Antibody Fv substitutions against a DUF4440 domain-containing protein

The surface this antibody Fv covers spans helices, strands and loops of a DUF4440 domain-containing protein from Actinomycetota. It includes two neighbouring phenylalanines in a loop, a partly nonpolar helical stretch and several charged side chains. All structures and binding outcomes here are computed predictions, and none comes from an experiment.

Target sequence: MTTAAQNQEIAAIEAVIADAQTLQLDVDGYTGLLDEDVSVINFFGRRVRGRDNLRTIMREAMASPLADVRTTHEVVDVRLVRPDVALVAVVKHVFDEREGADPLHADRGMMTFVLLKEQGRWLISSAQTTPIKAS

Starting design: VH: QVQLVQSGAEVKKPGASVKVSCKASGYTFDDSIINWVRQATGQGLEWMGWIWPEGDFTGYAQKFQGRVTMTRNTSISTAYMELSSLRSEDTAVYYCARMDLLGGPDPFDYWGQGTTVTVSS VL: QSVLTQPPSVSAAPGQKVTISCSGSSSLLEKLYVSWYQQLPGTAPKLLIYDDDKRPSGIPDRFSGSKSGTSATLGITGLQTGDEADYYCGTLIFLDWFFVVFGGGTKLTVL

A model of the two together, with the target as the first chain:
């Protein structure tokens, strides 16, 4: 793969991570970024397996106070480990929109995303968050 | 061994505030989440919100947003719930409950004894 | 209205078995873990069952939990008069944060 082709793939991967932030309140838009067999593990170690399962849980969350919770993604590193496999390191911030966005009081997590390229599209196949403890 | 001990009963007038305390012992306070649940006489359990003491981070049920504040003092292993602008329908028993984060997605394994709050004119 | 539906009351004689249901949508309960709480008259709730079917230390094995499809079930065998209480199912709905849902409660009468 040429350096120009690698840069195009990195930009596409970064766009998926950015879209995950932008679409976080759009259940169908967000789950459209995921492959069918996705695995998602949150700050508290709760695992959801499968795009359809996550869609169901997200719809219920949007009918609850979780609809006011926001996240942001700060990309730290993107690694193309295969032409069709990427690992992305992200710092996630989680906060309650109702209290005004105060990053000093937001939960922080270090994320690993695994993305797979399928039929020309990068899809999230795994996302796991490790809490960054406030001290 | 784990124990949650709450402050005593309160009688309040409409429009006042109440602050209930929940003192934890028998575990590392910062490693668990404290939830607050209330129960009016003859009614079911109503979840109010949570506080994670390590980060002083909170999440509140929509019904109580704007009236409830959950805080902690880690040096004495104590969580607090303050409910303001009290109304007669806030008359209830208020419980704190521990959510252990070890071993996966867990429910409330230990509960405080409850604090009766009566709101009357 | 509660996402989790329980019958308002059940009754059975001492020594018999009773079950208490907790119903939600099939897609929701299949994906979430259910817990059960016992509330004896005048006391705080007490955890009976977690992770659908597991008992905390100190809970006798005559209390059992199961989950199938859209329904979770608390089973109580060898009923005793001391089992007369309110019983609640509960679950967490989570993304990065969580929200707690309780069923409406079931009053068990032992006659």
């Amino acid at each position: 793969m040429t350096t120009a082709a690698q840069n195009q793939e990195i930009a596409a991967i970064e766009a998926v991570i950015a879209d995950a932030q932008t679409l976080q309140l759009d259940v169908d838009g967000y789950t459209g970024l995921l492959d069918e067999d996705v695995s998602v593990i949150n700050f508290f170690g709760r695992r959801v397996r499968g795009r359809d399962n996550l869609r169901t849980i997200m719809r219920e969350a949007m009918a609850s106070p979780l609809a006011d919770v926001r996240t942001t993604h700060e990309v730290v590193d993107v690694r193309l480990v295969r032409p069709d496999v990427a690992l992305v390191a992200v710092v996630k911030h989680v906060f309650d929109e109702r209290e005004g966005a105060d990053p000093l009081h937001a939960d922080r997590g270090m994320m690993t995303f695994v993305l797979l390229k399928e039929q020309g599209r990068w899809l999230i196949s795994s996302a796991q968050t490790t809490p960054i403890k406030a001290s | 061994q784990v124990q949650l001990v709450q402050s005593g009963a309160e009688v309040k007038k409409p429009g006042a505030s109440v602050k209930v305390s929940c003192k934890a012992s028998g575990y590392t306070f910062d490693d668990s989440i404290i939830n607050w649940v209330r129960q009016a006489t003859g009614q079911g359990l109503e979840w109010m919100g949570w506080i994670w003491p390590e980060g002083d981070f909170t999440g509140y049920a929509q019904k109580f947003q704007g009236r409830v504040t959950m805080t902690r003092n880690t040096s004495i292993s104590t969580a607090y719930m303050e409910l303001s602008s009290l109304r007669s329908e806030d008359t209830a028993v208020y419980y704190c409950a521990r959510m252990d984060l070890l071993g996966g997605p867990d429910p409330f394994d230990y509960w405080g004894q409850g604090t009766t709050v009566t709101v009357s004119s | 209205q509660s996402v989790l539906t329980q019958p308002p009351s059940v009754s059975a004689a001492p020594g018999q078995k009773v079950t208490i249901s907790c119903s939600g949508s099939s897609s929701l309960l299949e994906k979430l873990y259910v817990s059960w709480y016992q509330q004896l008259p005048g006391t705080a709730p007490k955890l009976l069952i977690y992770d659908d079917d597991k008992r905390p230390s100190g809970i006798p094995d005559r209390f059992s939990g199961s989950k199938s499809g859209t329904s979770a079930t608390l089973g109580i065998t060898g009923l005793q008069t001391g089992d007369e209480a309110d019983y609640y199912c509960g679950t967490l709905i989570f993304l990065d944060w969580f929200f707690v849902v309780f069923g409406g409660g079931t009053k068990l009468t032992v006659l």

Binder residues are marked HC (heavy chain) or LC (light chain), and unmarked residues belong to the target. Numbering runs sequentially along each chain, without an antibody scheme. The starting design is the first running best.

1. What does HC Phe57Glu do in CDR-H2? Result: The predicted effect is negative. The original ring lies against target Asp107, where a glutamate could bring two negative charges together. That remains a guess, since the candidate cannot be placed reliably on the target.

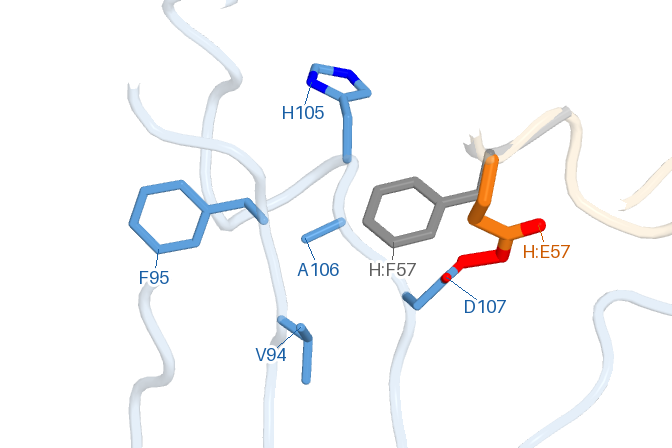
HC Phe57Glu near target Val94, Phe95 and Asp107, with the old side chain gray, the new one orange and target residues blue. Throughout, dashed lines are the polar contacts of just the one model drawn; the text counts only contacts that most of the models share.

2. How does HC Ile33Tyr fare in CDR-H1? Result: It underperforms the running best in silico. The isoleucine touches target Phe44, one of the loop phenylalanines. A tyrosine may be too bulky there, although the modelled complex is too uncertain to show it.

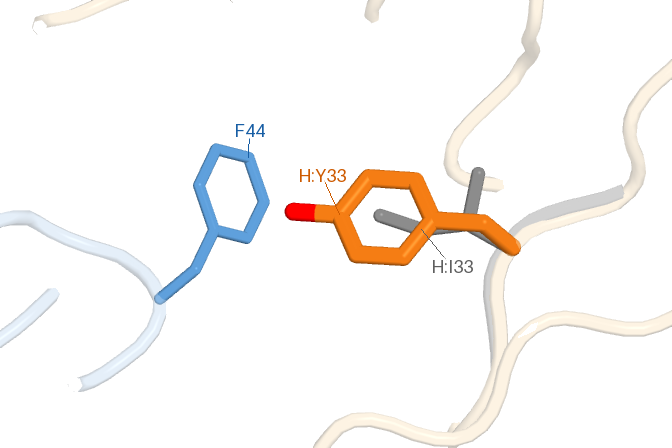
HC Ile33Tyr beside target Phe44, with the candidate laid onto the earlier design's pose.

3. What follows from LC Phe99Arg in CDR-L3? Result: The candidate is expected to be a weaker binder. The phenylalanine rests on target Ser64, Pro65 and Leu66. A positive charge may suit this largely nonpolar patch poorly, especially with target Arg98 nearby, but there is no dependable structure to check.

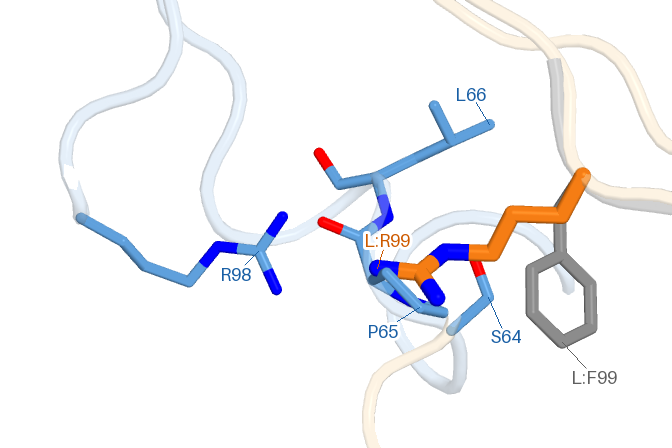
LC Phe99Arg overlaid on the earlier pose, with target Ser64, Pro65, Leu66 and Arg98.

4. What if LC Ile93His accompanies LC Phe99Arg? Result: The pair is inferior by the score, so the starting design remains the running best. LC Ile93, also in CDR-L3, lies against target Glu60, and the new contacts are uncertain. Because the arginine is unfavorable alone, the histidine's own effect is unknown.

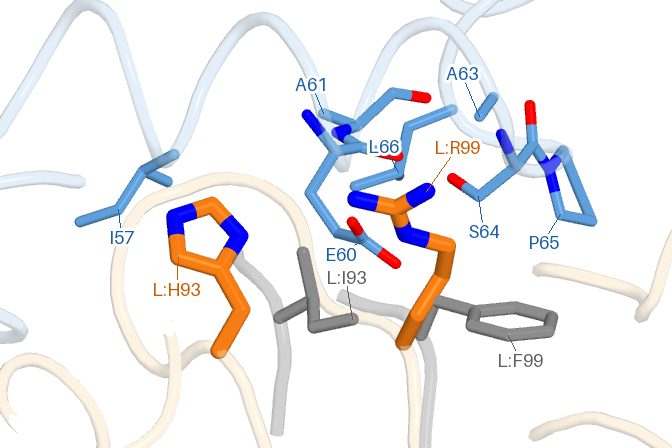
LC Ile93His and LC Phe99Arg overlaid on the earlier pose, near target Glu60, Ala61, Pro65 and Leu66.

5. How does HC Gly55Tyr play out in CDR-H2? Result: It brings a large predicted gain and becomes the running best. The glycine only grazes target Ala134, whereas the tyrosine lies across Pro131, Ile132 and Lys133. Nearby, HC Trp52 picks up target Phe43 and HC Phe57 picks up Pro131. The ring probably helps by covering surface that glycine, with no side chain, leaves open.

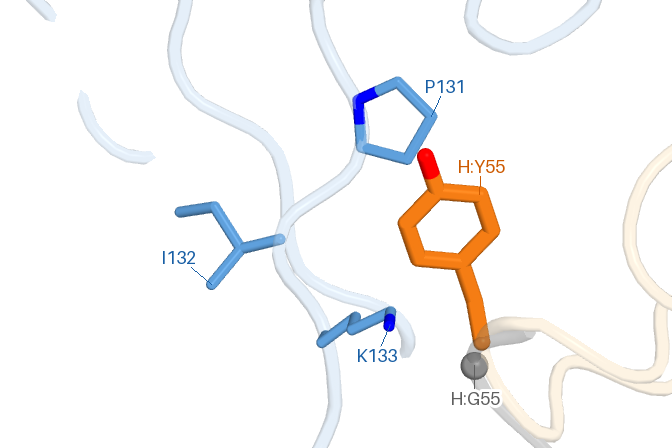
HC Gly55Tyr with target Pro131, Ile132 and Lys133, the old binder laid onto the new pose.

6. What happens with HC Trp52Met in the same loop? Result: The prediction is essentially unchanged, and tryptophan stays. Its rings touch target Phe43, Phe44 and Pro131, while methionine keeps only Phe44. This suggests that a smaller nonpolar side chain reaching Phe44 can be enough here.

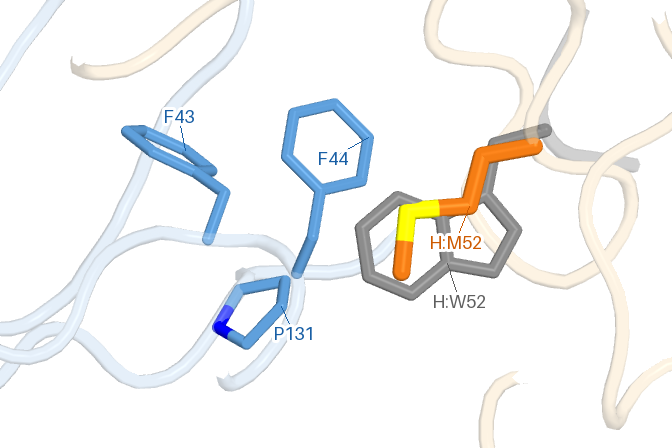
HC Trp52Met beside target Phe43, Phe44 and Pro131.

7. What does LC Lys31Val do in CDR-L1? Result: It outperforms the running best in silico and is carried forward. The lysine hydrogen-bonds to target Asn53 and touches Thr56. Valine gives up that bond and nestles against Asn53, Thr56 and Ile57. A compact nonpolar group seems to fit this helical face better than a long, charged one.

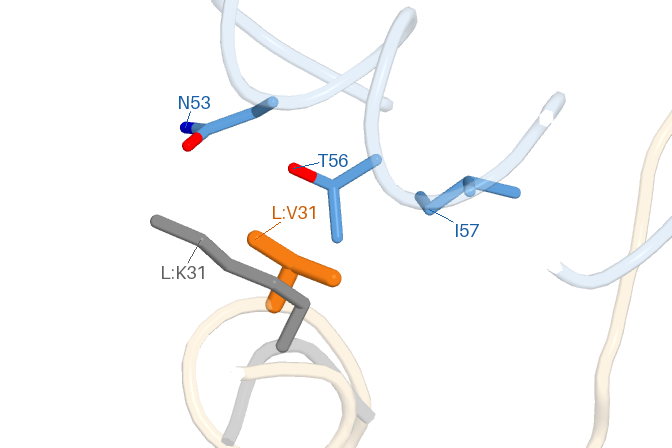
LC Lys31Val against target Asn53, Thr56 and Ile57.

8. And LC Val31His at that position? Result: This is a predicted loss, so valine stays. Histidine touches the same three target residues and restores the hydrogen bond to Asn53, so its own contacts do not explain the outcome. Elsewhere, HC Pro105 loses target Phe44 and LC Trp97 loses its packing against Asp107. With both lysine and histidine, the bond may fail to repay the cost of taking a polar group out of water.

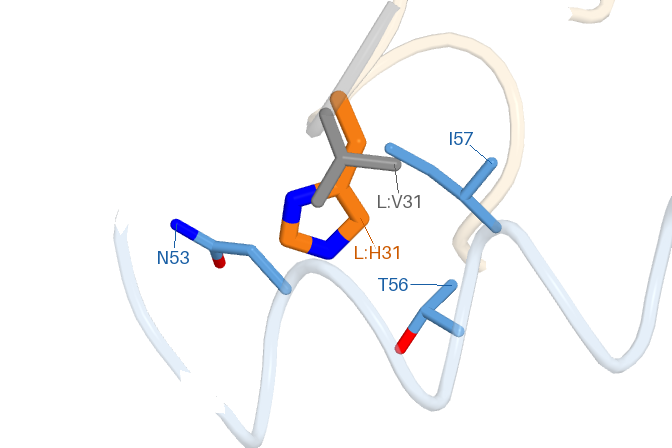
LC Val31His against target Asn53, Thr56 and Ile57.

9. How do HC Pro105Gly in CDR-H3 and LC Phe99Glu fare together? Result: The candidate is expected to be a much stronger binder, and both substitutions are kept. Glycine gives up the proline's packing against target Phe44, Gly45 and Arg46 but retains the backbone hydrogen bond to Arg46. Glutamate touches target Pro65 and Leu66, as the phenylalanine does. Salt bridges appear from HC Glu54 to target Lys133 and from HC Asp106 to Arg46. A more flexible loop may settle better around Arg46, but this comparison cannot divide the credit between the substitutions.

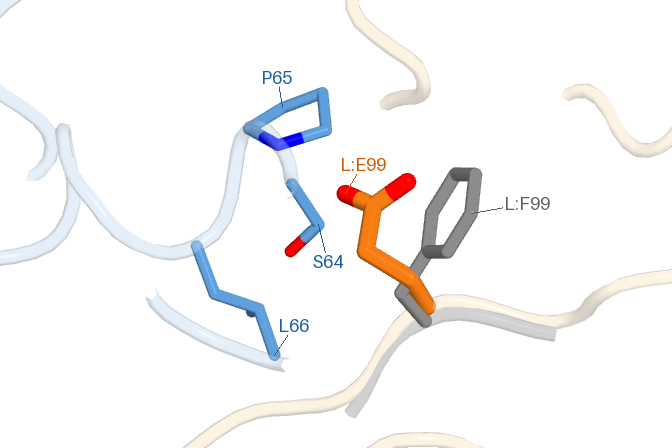
LC Phe99Glu with target Ser64, Pro65 and Leu66.

10. What comes of LC Leu95Tyr with LC Glu99Tyr in CDR-L3? Result: The predicted effect is strongly negative, and neither is kept. LC Leu95 sits against target Met58 and Ala61, with a backbone hydrogen bond to Asn42. Its replacement loses Ala61 but reaches target Tyr30 and hydrogen-bonds to it. LC Tyr99 still touches Pro65 and Leu66, while LC Trp97 loses both target Phe43 and Phe44. The two rings may shift the loop, though neither can be blamed alone.

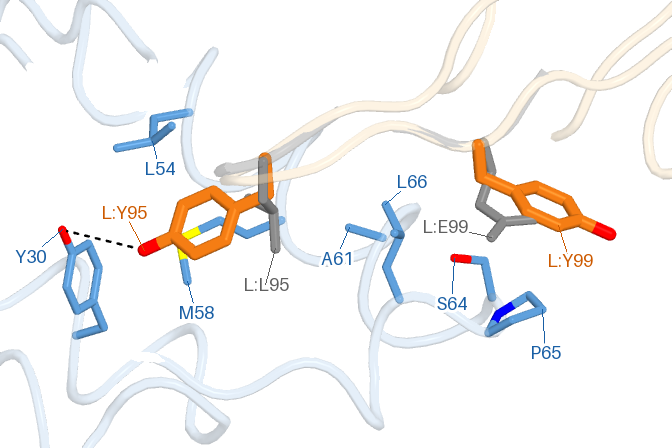
LC Leu95Tyr and LC Glu99Tyr near target Tyr30, Met58, Ala61, Pro65 and Leu66.

11. What is the effect of LC Trp97Met? Result: It is inferior to the running best by the score. This CDR-L3 tryptophan spans target Phe43, Phe44, Val69, Val94 and Asp107, whereas methionine reaches only the two valines. A slim chain apparently cannot replace the broad rings that link the phenylalanine loop to the strands.

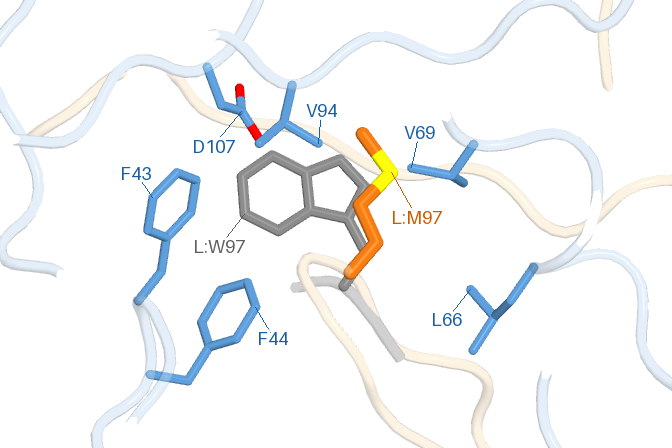
LC Trp97Met among target Phe43, Phe44, Val69, Val94 and Asp107.

12. How about LC Leu28Arg in CDR-L1 together with LC Leu95Phe? Result: The pair is about level with the running best in silico and is not adopted. Arginine touches target Glu60, just as leucine does. LC Phe95 keeps Met58 and the backbone bond to Asn42, trading Ala61 for Tyr30 and Met62. A ring seems tolerable there, unless the two substitutions offset each other.

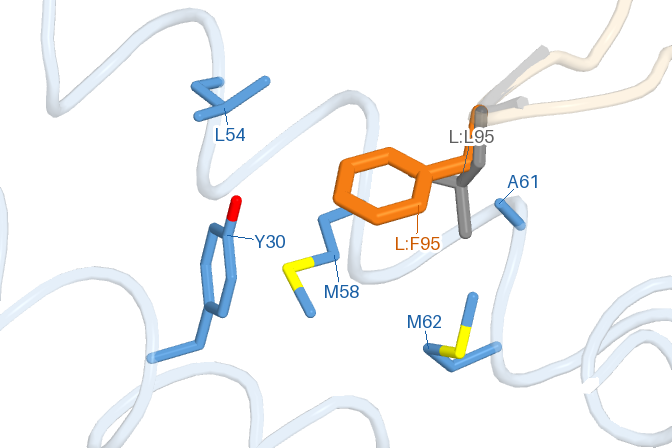
LC Leu95Phe with target Tyr30, Met58, Ala61 and Met62.

13. What does LC Asp96Arg do in CDR-L3? Result: A weaker binder is expected, so aspartate stays. The aspartate forms a salt bridge with target Lys92 and touches Phe43. Arginine instead meets Thr71 and hydrogen-bonds to the backbone of Leu66 and Val69, while LC Trp97 loses packing against Phe44 and Asp107. The lost charge pairing and packing probably outweigh these bonds and a new salt bridge from LC Glu99 to target Arg98.

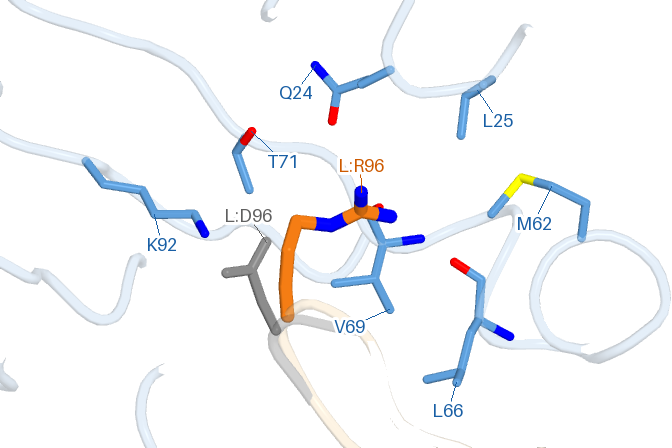
LC Asp96Arg near target Leu66, Val69, Thr71 and Lys92.

14. What follows from HC Asp106Ile in CDR-H3? Result: The predicted effect is neutral, and the running best stands. The aspartate's salt bridge to target Arg46 disappears, and isoleucine finds no lasting contact. The bridge from HC Glu54 to target Lys133 goes too, which suggests that neither pairing contributes much.

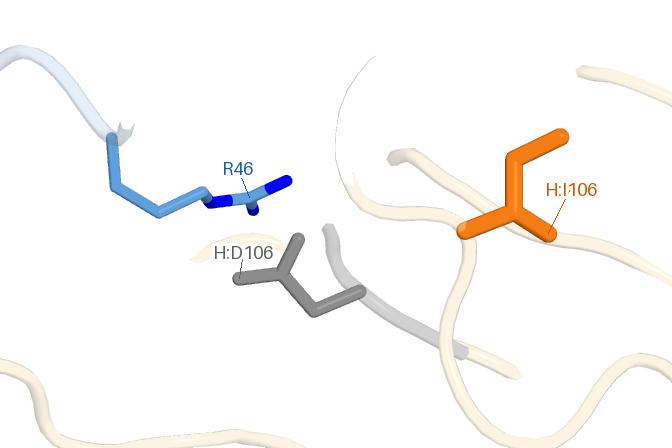
HC Asp106Ile beside target Arg46.

15. What happens when HC Gly105Pro restores the starting residue? Result: There is a predicted loss, and glycine is retained. Proline leans on target Arg46, but the glycine's backbone hydrogen bond to it is absent. This isolates a contribution from glycine when LC Glu99 is present. Since proline makes that bond in an earlier design, backbone freedom may matter more than the bond itself.

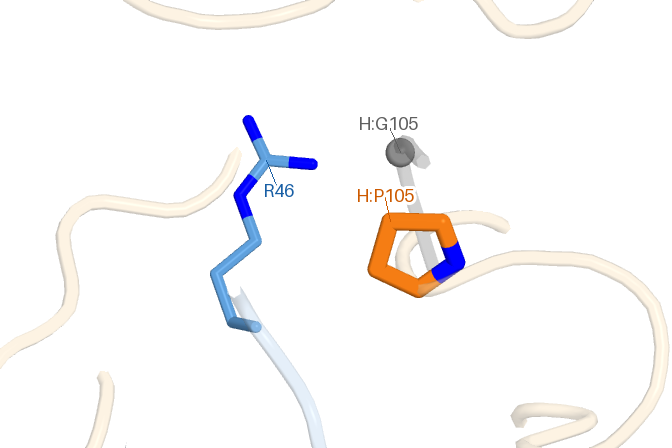
HC Gly105Pro beside target Arg46, the old binder laid onto the new pose.

16. How does HC Asp106Glu compare? Result: It roughly ties with the running best by the score, and aspartate stays. The longer glutamate touches target Arg46 without the salt bridge, and HC Leu101 gains a contact with Phe44. As with isoleucine, the position appears to tolerate losing that bridge.

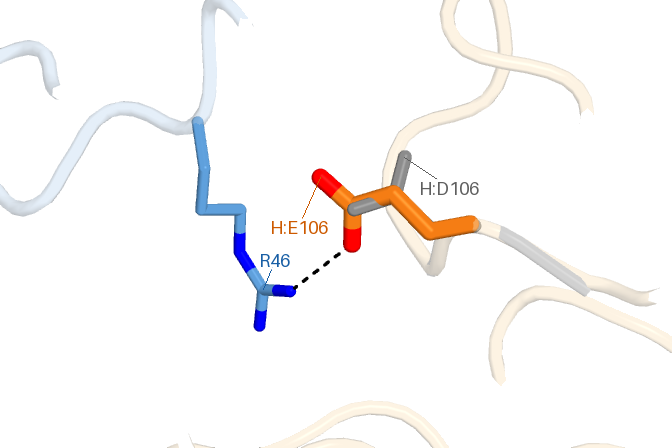
HC Asp106Glu beside target Arg46.

Which design is best overall? Candidate 9 is, carrying HC Gly55Tyr, HC Pro105Gly, LC Lys31Val and LC Phe99Glu. It is predicted to bind far more strongly than the starting design, and its interface is modelled with confidence.

Final design: VH: QVQLVQSGAEVKKPGASVKVSCKASGYTFDDSIINWVRQATGQGLEWMGWIWPEYDFTGYAQKFQGRVTMTRNTSISTAYMELSSLRSEDTAVYYCARMDLLGGGDPFDYWGQGTTVTVSS VL: QSVLTQPPSVSAAPGQKVTISCSGSSSLLEVLYVSWYQQLPGTAPKLLIYDDDKRPSGIPDRFSGSKSGTSATLGITGLQTGDEADYYCGTLIFLDWFEVVFGGGTKLTVL

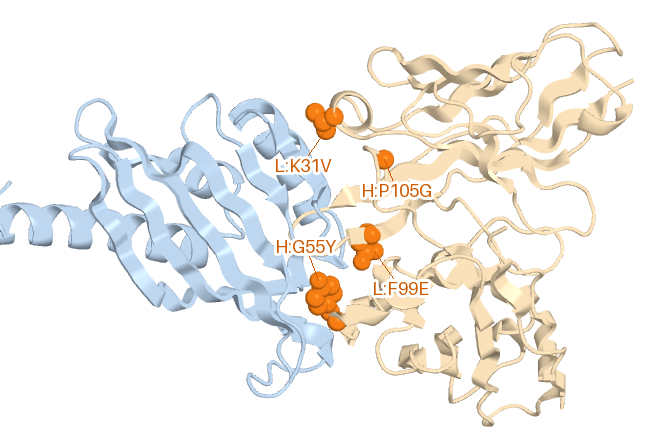
The whole final complex, with the target pale blue, the binder pale orange and side chains that differ from the start as orange spheres.

What does this target want from a binder? The predictions favor nonpolar and aromatic cover around target Phe43 and Phe44, supplied by HC Ile33, HC Phe57 and the broad LC Trp97, with either tryptophan or methionine at HC 52. They also favor a tyrosine at HC 55 against target Pro131 to Lys133, a small nonpolar side chain at LC 31 against the helix, and glycine at HC 105 beside Arg46. LC Leu95 joins a backbone bond to Asn42 with nonpolar packing against Met58.

Charge matters unevenly in these models. An acid at LC 96 facing target Lys92 is preferred to arginine, whereas the acid at HC 106 is dispensable. Glutamate is compatible with LC 99, though its separate benefit is unproven. The predictions argue against arginine at LC 96 or LC 99, glutamate at HC 57, tyrosine at HC 33, lysine or histidine at LC 31, methionine at LC 97, and paired tyrosines at LC 95 and LC 99.